# Redesigning a minibinder against an F5/8 type C domain

The starting design is a 67-residue minibinder that lays two helices and their connecting loop against an F5/8 type C domain-containing protein from Chytriomyces confervae.

Target sequence: MAENITNLRISMVTSGDPRFPAENMLDGTTKTFWASTGLFPQEFIVSLPAYYVIKKVSIWSMKVAGWTVSRSTGDAPFDFDEIYREDIEDAGDQSLQVTSFSISSSDSKREYSAKNVKFTIRKGHSDFTAVHRVAITGEIDASRESERKNKKERDLAADEDELSVGRAVRVH

Starting design: NKEEYERAKEEFFRKMREFQEKFADSDPGSPEVQRDFKKLEKLARKYRKAAENYMKSLAREEKKKKQ

Modelled complex:
Amino acid sequence: MAENITNLRISMVTSGDPRFPAENMLDGTTKTFWASTGLFPQEFIVSLPAYYVIKKVSIWSMKVAGWTVSRSTGDAPFDFDEIYREDIEDAGDQSLQVTSFSISSSDSKREYSAKNVKFTIRKGHSDFTAVHRVAITGEIDASRESERKNKKERDLAADEDELSVGRAVRVH
Amino acid sequence: NKEEYERAKEEFFRKMREFQEKFADSDPGSPEVQRDFKKLEKLARKYRKAAENYMKSLAREEKKKKQ
């Protein structure tokens, strides 16, 4: 039922450099990474190709001291509700950190349904952090996808009706 | 200032690339990795401080424009 979500996209990042771009987090390997400065918080948004009920999130990183993970309430990548928070103790070396959490089947599907997931590095154990990989597991949220498609159809019909009443200046 | 920010950023990311390439398969606890990682952290601190100073200067300029 739940499966690894593909076609993820980075839609926002608070800092970056072409040598270590945020897209490195989505290539399925821990060999590449996004590197951040130690001006916390640092954030990035992963956009999903559709509404999914999130079942598991996994993060591979270095020197992170605190994560917050949030989901968008609608289509757009804003208005986020927190779904997870964890502080990580310093291991004292440069080993890779693995952070993951799962949403139980008894939890409300609406509260974990999202089209965008925001990751916040609240603090770090160093003056920089690196995020090597992010993976999200979930199931398509069929009811929210139906609602989104129906809303698009109504919005298009309304726009066509507005144009047909002869507002030529606004047609430009 | 912007020049100091850009210089510190360049030094940090250049060292990060060197570190990644040099120690990709190395023991993270070895003395050589630890020594070189500390150099990287020193550059990261310089970069963070330069970024903070640059952001403060931009905020002061924005405040002056509104006066």

The site consists mostly of target loops. On binder helix 1, F13, M16 and Q20 cover a patch formed by target F20 and F33, while E10 pairs with target R19. On helix 2, F37, L40 and A44 gather around target F128, and R45 and R48 form salt bridges with target D127. All structures and binding effects described here are computed rather than measured, and they may be mistaken.

## 1. Q20H

Applied to the starting design, Q20H is predicted to strongly disfavor binding. Binder Q20 hydrogen-bonds to the backbone of target K31 and rests on target F33, whereas the mutant cannot be placed with confidence. Histidine could in principle make both contacts, so they do not explain the loss.

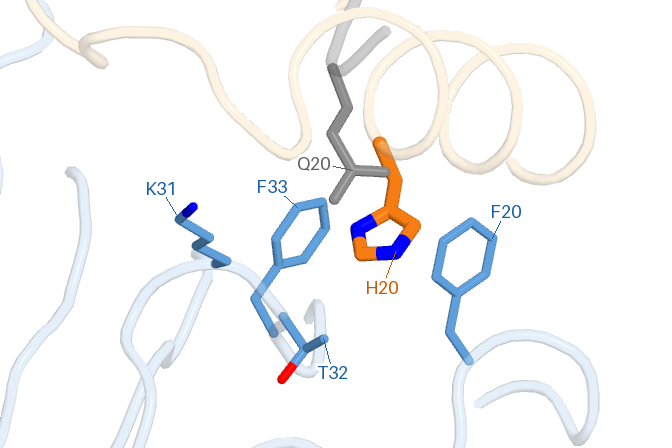
Q20H beside target F20, K31 and F33, with the old side chain gray, the new one orange and target residues blue. Dashes in these pictures mark polar contacts in a single prediction; a bond that most other predictions lack is treated as absent in the text.

## 2. E52R

The binding outlook for E52R is likely very negative. Binder E52 lies against target L39, and no reliable pose emerges with arginine there. Reversing the charge one turn from binder R48 may crowd this part of helix 2 with positive groups.

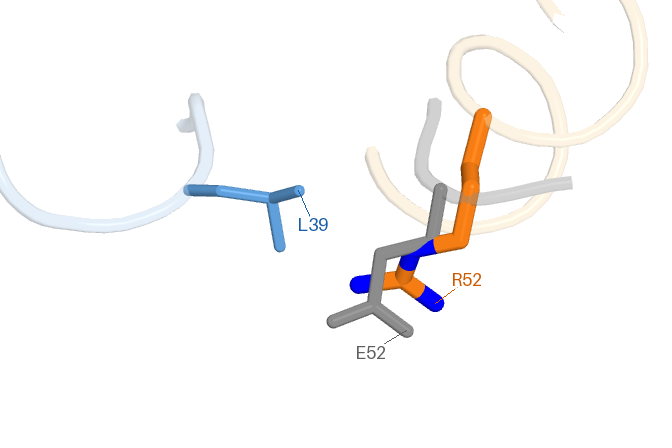
E52R beside target L39.

## 3. F13Q/F37Y

F13Q/F37Y appears to impair predicted binding severely. Binder F13 contacts target D17, R19 and F20, while binder F37 sits among target M62, K63, Q94 and F128. The mutant's placement is uncertain. Both substitutions add polarity to well-packed positions, and either could be responsible.

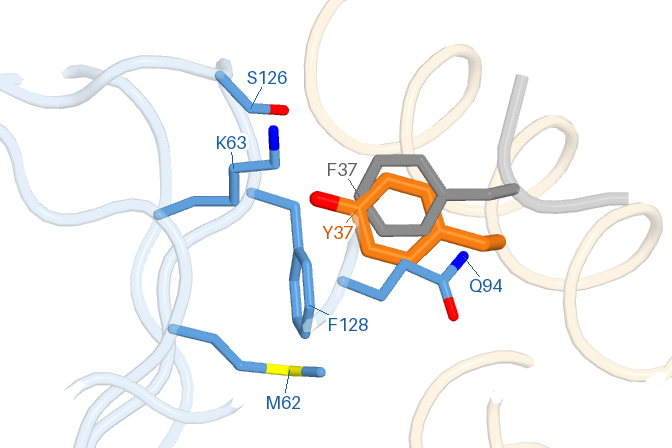
F37Y among target M62, K63, Q94 and F128.

## 4. R17A/R48K

The binder bearing R17A/R48K is predicted to engage the target more tightly than the starting design does. Alanine at binder position 17 gives up a hydrogen bond to the backbone of target R19 but still touches target F20. Binder K48 keeps arginine's packing and its salt bridge to target D127, and adds a hydrogen bond to the backbone of target G38.

The new bond may help, although the two substitutions cannot be credited separately. Both are carried forward in the current lead.

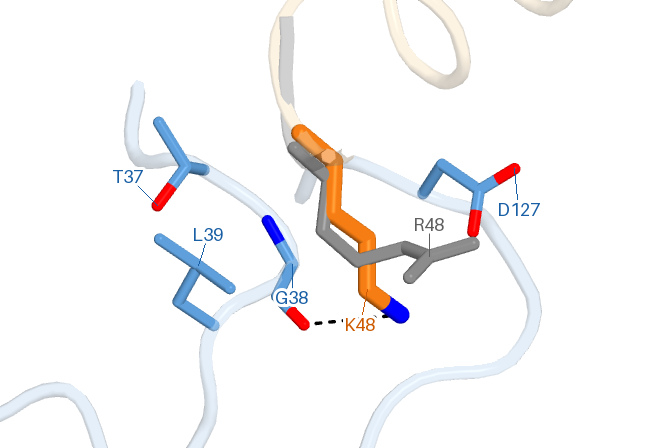
R48K beside target G38, L39 and D127.

## 5. L40E/Y47W

Following L40E/Y47W, the complex is expected to be far less stable. Binder L40 touches target F128 and binder Y47 touches target T37, but the mutant finds no convincing pose. A carboxylate against a phenyl ring is costly to desolvate, and the bulkier tryptophan may also fit poorly.

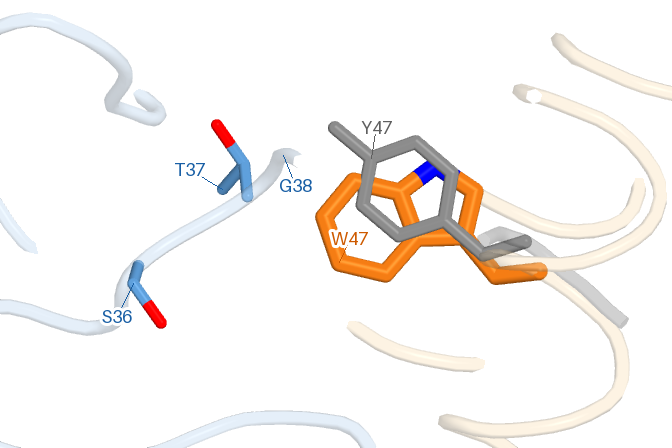
Y47W beside target S36, T37 and G38.

## 6. M16F/M55P

M16F/M55P yields a binder predicted to grip the target less firmly than the current lead. Binder F16 retains methionine's contacts with target F20, F33 and F128 and also reaches A35. Binder P55 loses a faint contact with target L39. Proline may disrupt helix 2, or the rigid ring at position 16 may crowd its neighbors.

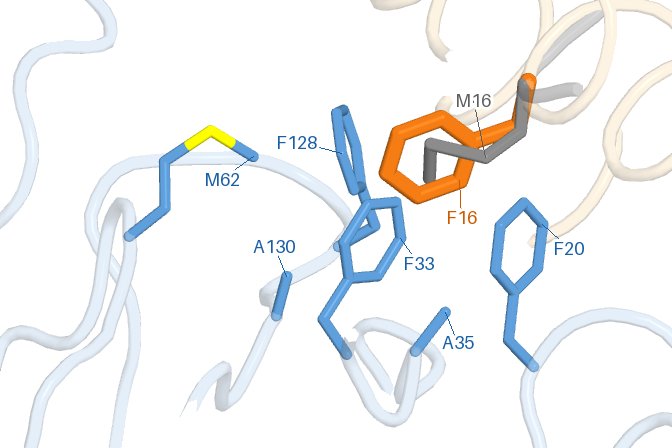
M16F among target F20, F33, A35 and F128.

## 7. Q34T/E52V

Applied to the current lead, Q34T/E52V is predicted to be roughly binding-neutral, and it is not kept. Binder position 34 only grazes target Q94 with either side chain. Valine at 52 loosens the contact with target L39, and binder K48 stops packing against target D127. These contacts seem to contribute little, and position 52 apparently does not require glutamate.

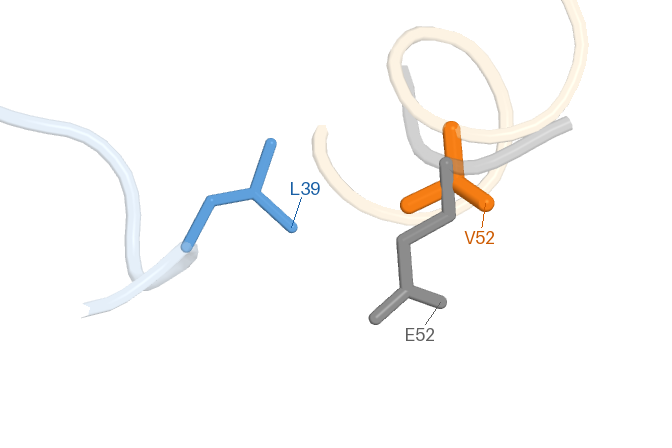
E52V beside target L39.

## 8. E10V/F13A

For E10V/F13A, the predicted binding outlook is very poor. Valine cannot reproduce the salt bridge from binder E10 to target R19, and alanine removes the ring that covers target D17 and F20. No dependable pose remains, and either loss could account for that.

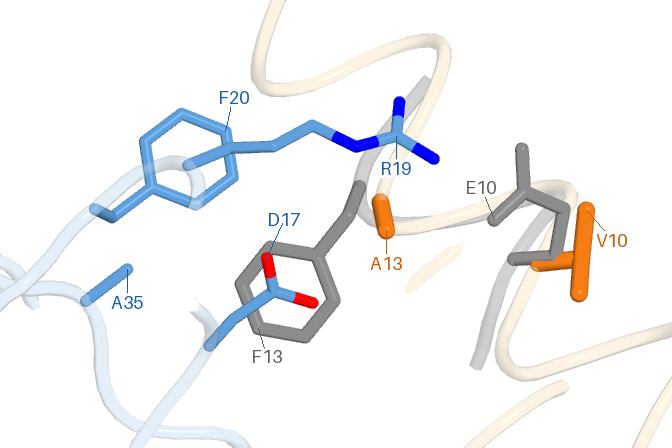
E10V/F13A near target D17, R19 and F20.

## 9. F13M/L40W

F13M/L40W appears to weaken modelled binding greatly. In the lead, binder F13 meets target D17 and F20, and binder L40 meets target F128; the mutant's contacts are unresolved. Methionine is hydrophobic but lacks a flat aromatic face, while tryptophan may be too large for leucine's space.

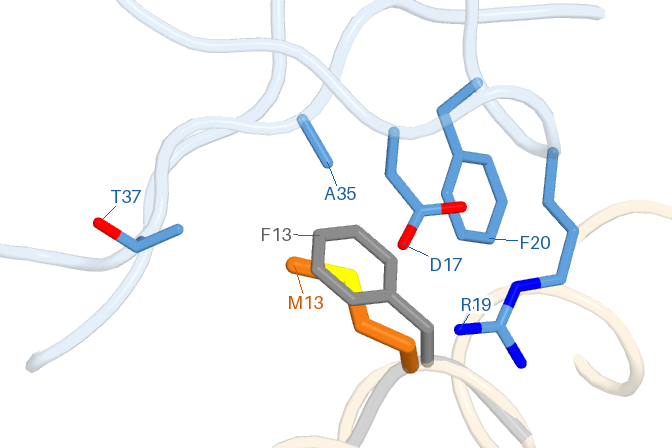
F13M near target D17, R19 and F20.

## 10. R45N/K48Y

The binder bearing R45N/K48Y is expected to engage the target far less tightly than the current lead does. Binder R45 and K48 both form salt bridges with target D127, and neither replacement is charged. Leaving that aspartate without a cationic partner plausibly explains why the mutant has no well-defined pose.

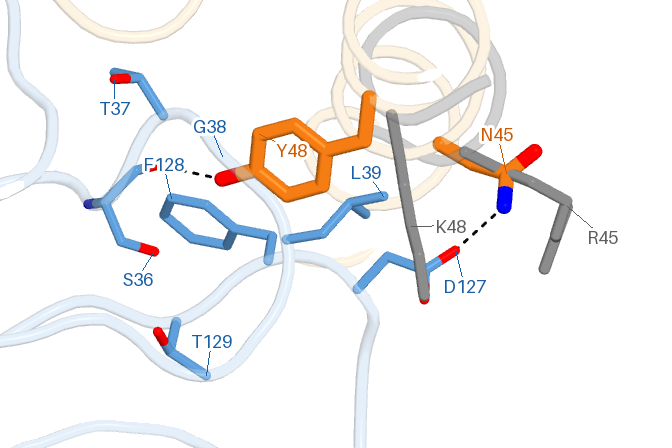
R45N/K48Y near target G38, L39 and D127.

## 11. F13L/M16N

Following F13L/M16N, the modelled complex is much less stable. Binder F13 and M16 together cover target F20, with M16 extending to target F33 and F128. The mutant cannot be positioned reliably. Leucine offers less surface than phenylalanine, and the short, polar asparagine probably suits these aromatic neighbors poorly.

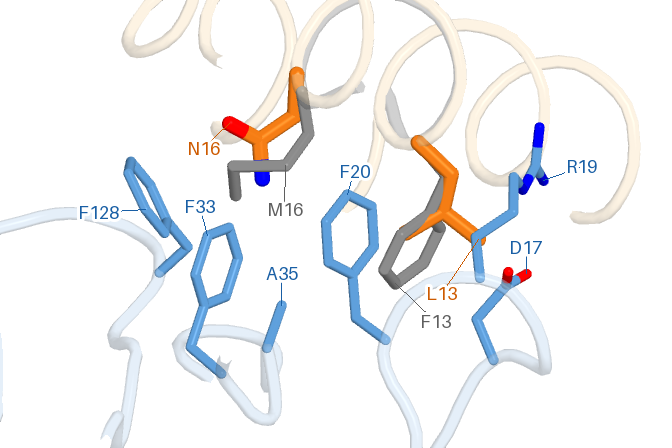
F13L/M16N laid onto the earlier design's pose, near target D17, F20, F33 and F128.

## 12. F13V/A44F

F13V/A44F yields a binder with a far weaker predicted grip than the current lead. Its pose is uncertain, but the old contacts suggest two causes. Valine is short for the reach to target D17 and F20, and it is a poor helix former. Binder A44 sits close against target D127 and F128, where a phenyl ring may not fit.

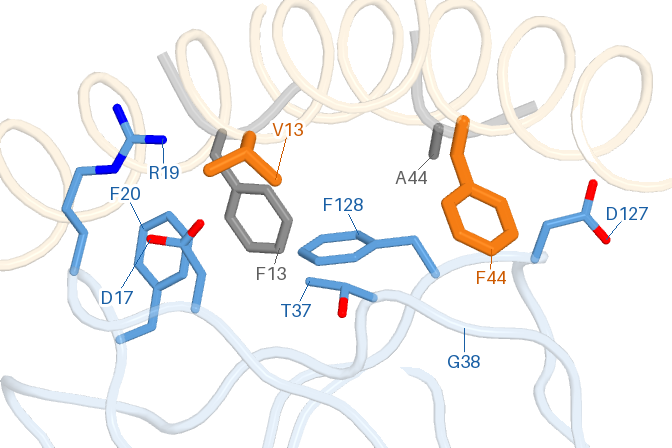
F13V/A44F near target D17, F20, D127 and F128.

## 13. F13E

Applied alone to the current lead, F13E is computed to disfavor binding heavily. No trustworthy pose survives, and here position 13 alone is responsible. Glutamate removes the aromatic packing against target F20 and probably brings a negative charge close to target D17.

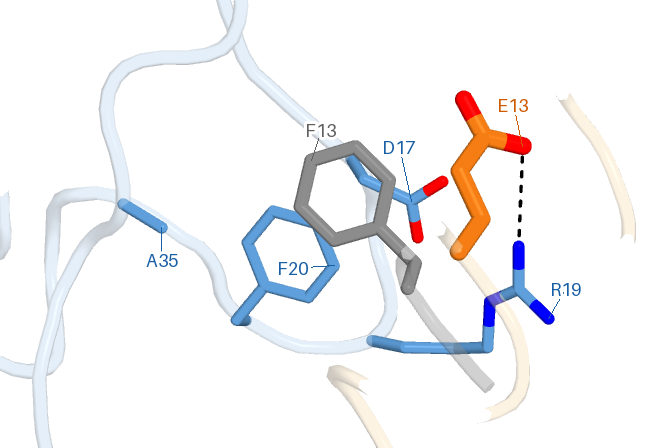
F13E near target D17, R19 and F20.

## 14. Y47L

The binding outlook for Y47L is likely neutral, and the lead keeps its tyrosine. Leucine preserves the contact with target T37, suggesting that an aromatic ring is optional here. Binder R45 loses its packing on target D127, and binder K48 its packing and hydrogen bond with target G38, at little apparent net cost.

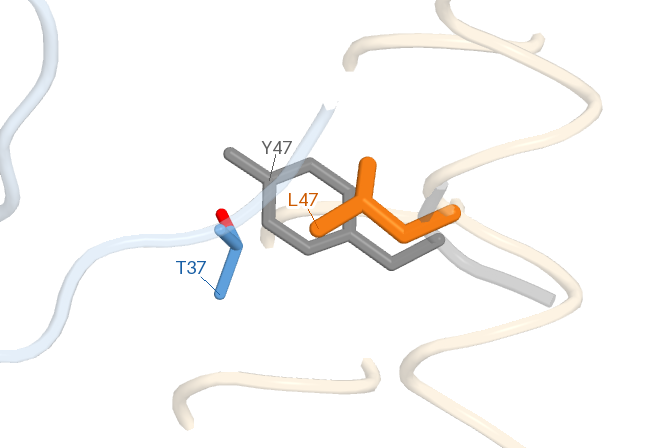
Y47L beside target T37.

## 15. M16L/Q20M

M16L/Q20M appears to have little effect on predicted binding and is set aside. Binder L16 keeps the contacts with target F20, F33 and F128. Binder M20 stays on target F33 but trades the hydrogen bond to target K31 for packing on target F20.

Elsewhere, binder F37 and L40 lose their packing on target K63 and F128, respectively, and binder K48 loses its bond to target G38. A neutral pair can conceal opposing effects.

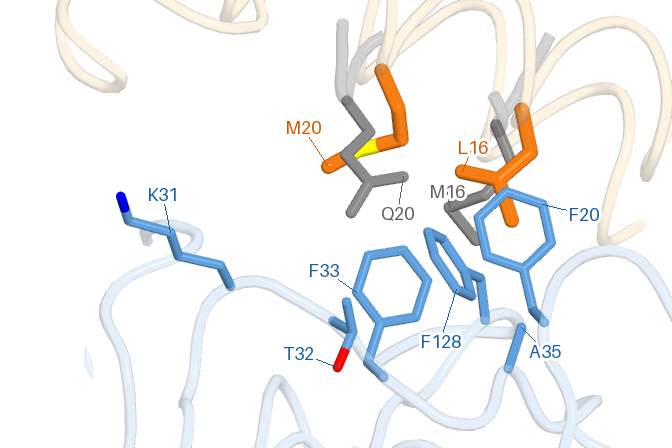
M16L/Q20M among target F20, K31, F33 and F128.

## 16. M16L

The binder bearing M16L alone is predicted to engage the target more tightly than the current lead does, and it becomes the new lead. Leucine touches target F20, F33 and F128 just as methionine does, while binder K48 loses its bond to target G38 and its packing on target D127.

The contacts therefore do not explain the gain, though the less flexible leucine may pay a smaller entropic price on binding. Comparison with mutant 15 implies that Q20M cancels the benefit.

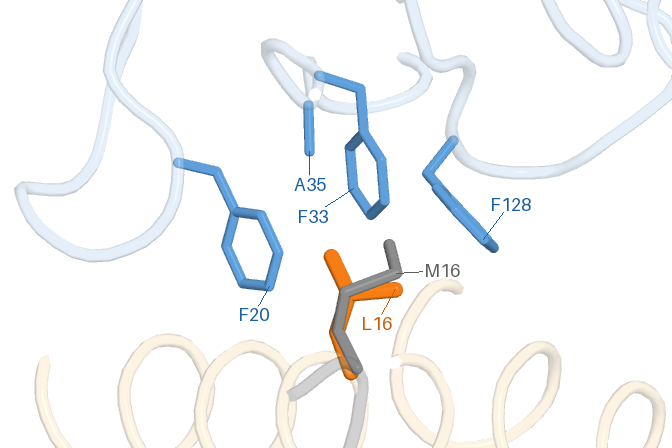
M16L among target F20, F33 and F128.

## 17. Q20H/A51E

Following Q20H/A51E, the complex is predicted to be more stable, and both substitutions join the lead. Binder H20 keeps the hydrogen bond to the backbone of target K31 and the contact with target F33, and adds packing on target F20. Where binder A51 only brushes target L39, E51 lies against target T37 and L39 and hydrogen-bonds to T37.

Q20H alone is very damaging in mutant 1, so context matters. E51 may compensate for it, or the nearby binder L16 and A17 may accommodate the ring better.

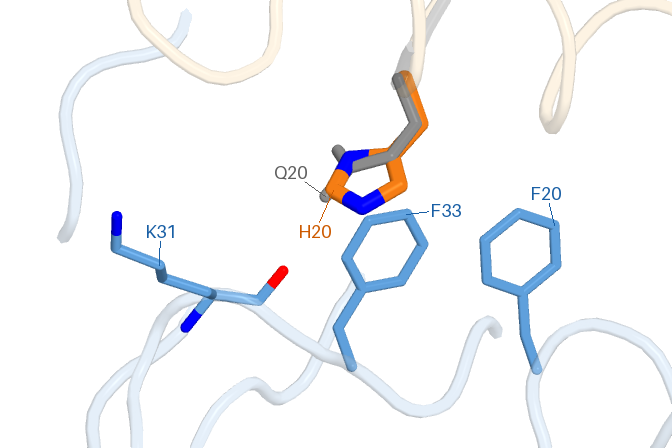
Q20H beside target F20, K31 and F33.

## 18. E10W

E10W yields a binder expected to grip the target much less firmly than the current lead. The salt bridge to target R19 gives way to a glancing contact. Binder H20 also loses its packing on target F20, and binder R45 its salt bridge to target D127, suggesting that the bulky indole shifts the wider interface.

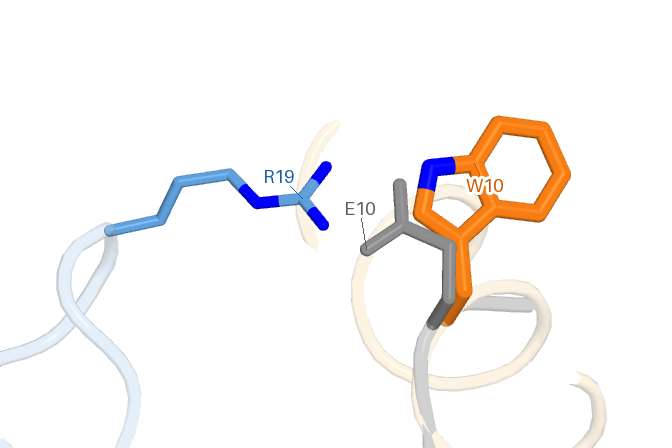
E10W beside target R19.

## 19. E10N/F13Y

Applied to the current lead, E10N/F13Y is predicted to be about binding-neutral and is not adopted. Binder N10 replaces the salt bridge to target R19 with a hydrogen bond. Binder Y13 keeps the ring against target D17 and F20 and adds a hydrogen bond to the backbone of target A35. The pair is probably tolerated because it preserves both a polar partner and an aromatic face.

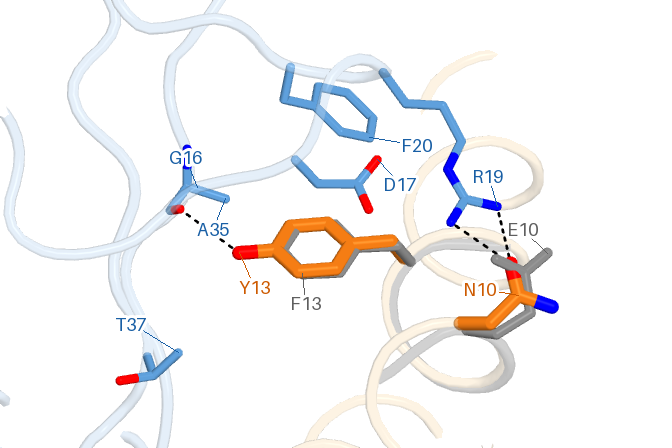
E10N/F13Y near target D17, R19, F20 and A35.

## The final design and what the target favors

The best design is mutant 17, which carries M16L/R17A/Q20H/R48K/A51E. It has a confidently modelled interface and is predicted to bind far better than the starting design.

Final design: NKEEYERAKEEFFRKLAEFHEKFADSDPGSPEVQRDFKKLEKLARKYKKAEENYMKSLAREEKKKKQ

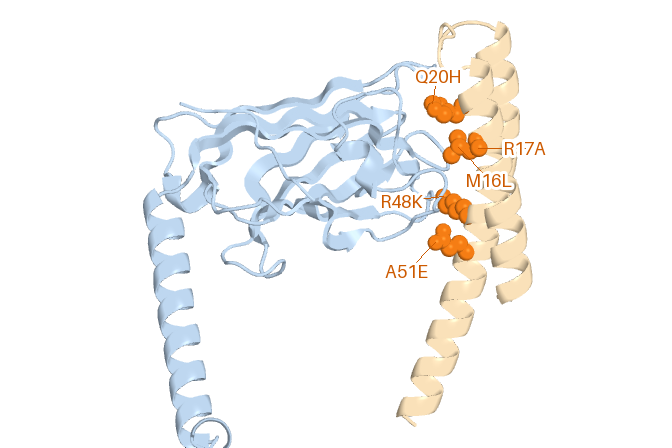
The final complex, with the target pale blue, the binder pale orange and side chains that differ from the start as orange spheres.

The predictions favor a binder that covers target F20, F33 and F128 with closely fitting hydrophobic side chains. Binder position 13 prefers an aromatic ring: every mutant lacking one fares very badly, although only F13E isolates the position. Leucine outperforms methionine at 16. Binder F12, F37, L40 and A44 complete the cover of target F128, though none is tested alone.

Around this core, the predictions favor polar partners: glutamate, or perhaps asparagine, at binder position 10 for target R19, and positive side chains at 45 and 48 for target D127. They also support a hydrogen-bond donor at binder position 20 for the backbone of target K31. Histidine succeeds there alongside glutamate at 51, which reaches target T37, and alanine at 17 succeeds alongside lysine at 48. Binder positions 34, 47 and 52 allow some variation.

The clearest things to avoid are glutamate at 13, tryptophan at 10 and arginine at 52. Paired substitutions also argue against polar or bulky residues at 16 and 40, tyrosine at 37, a large residue at 44, proline at 55, and removing both positive charges that face target D127.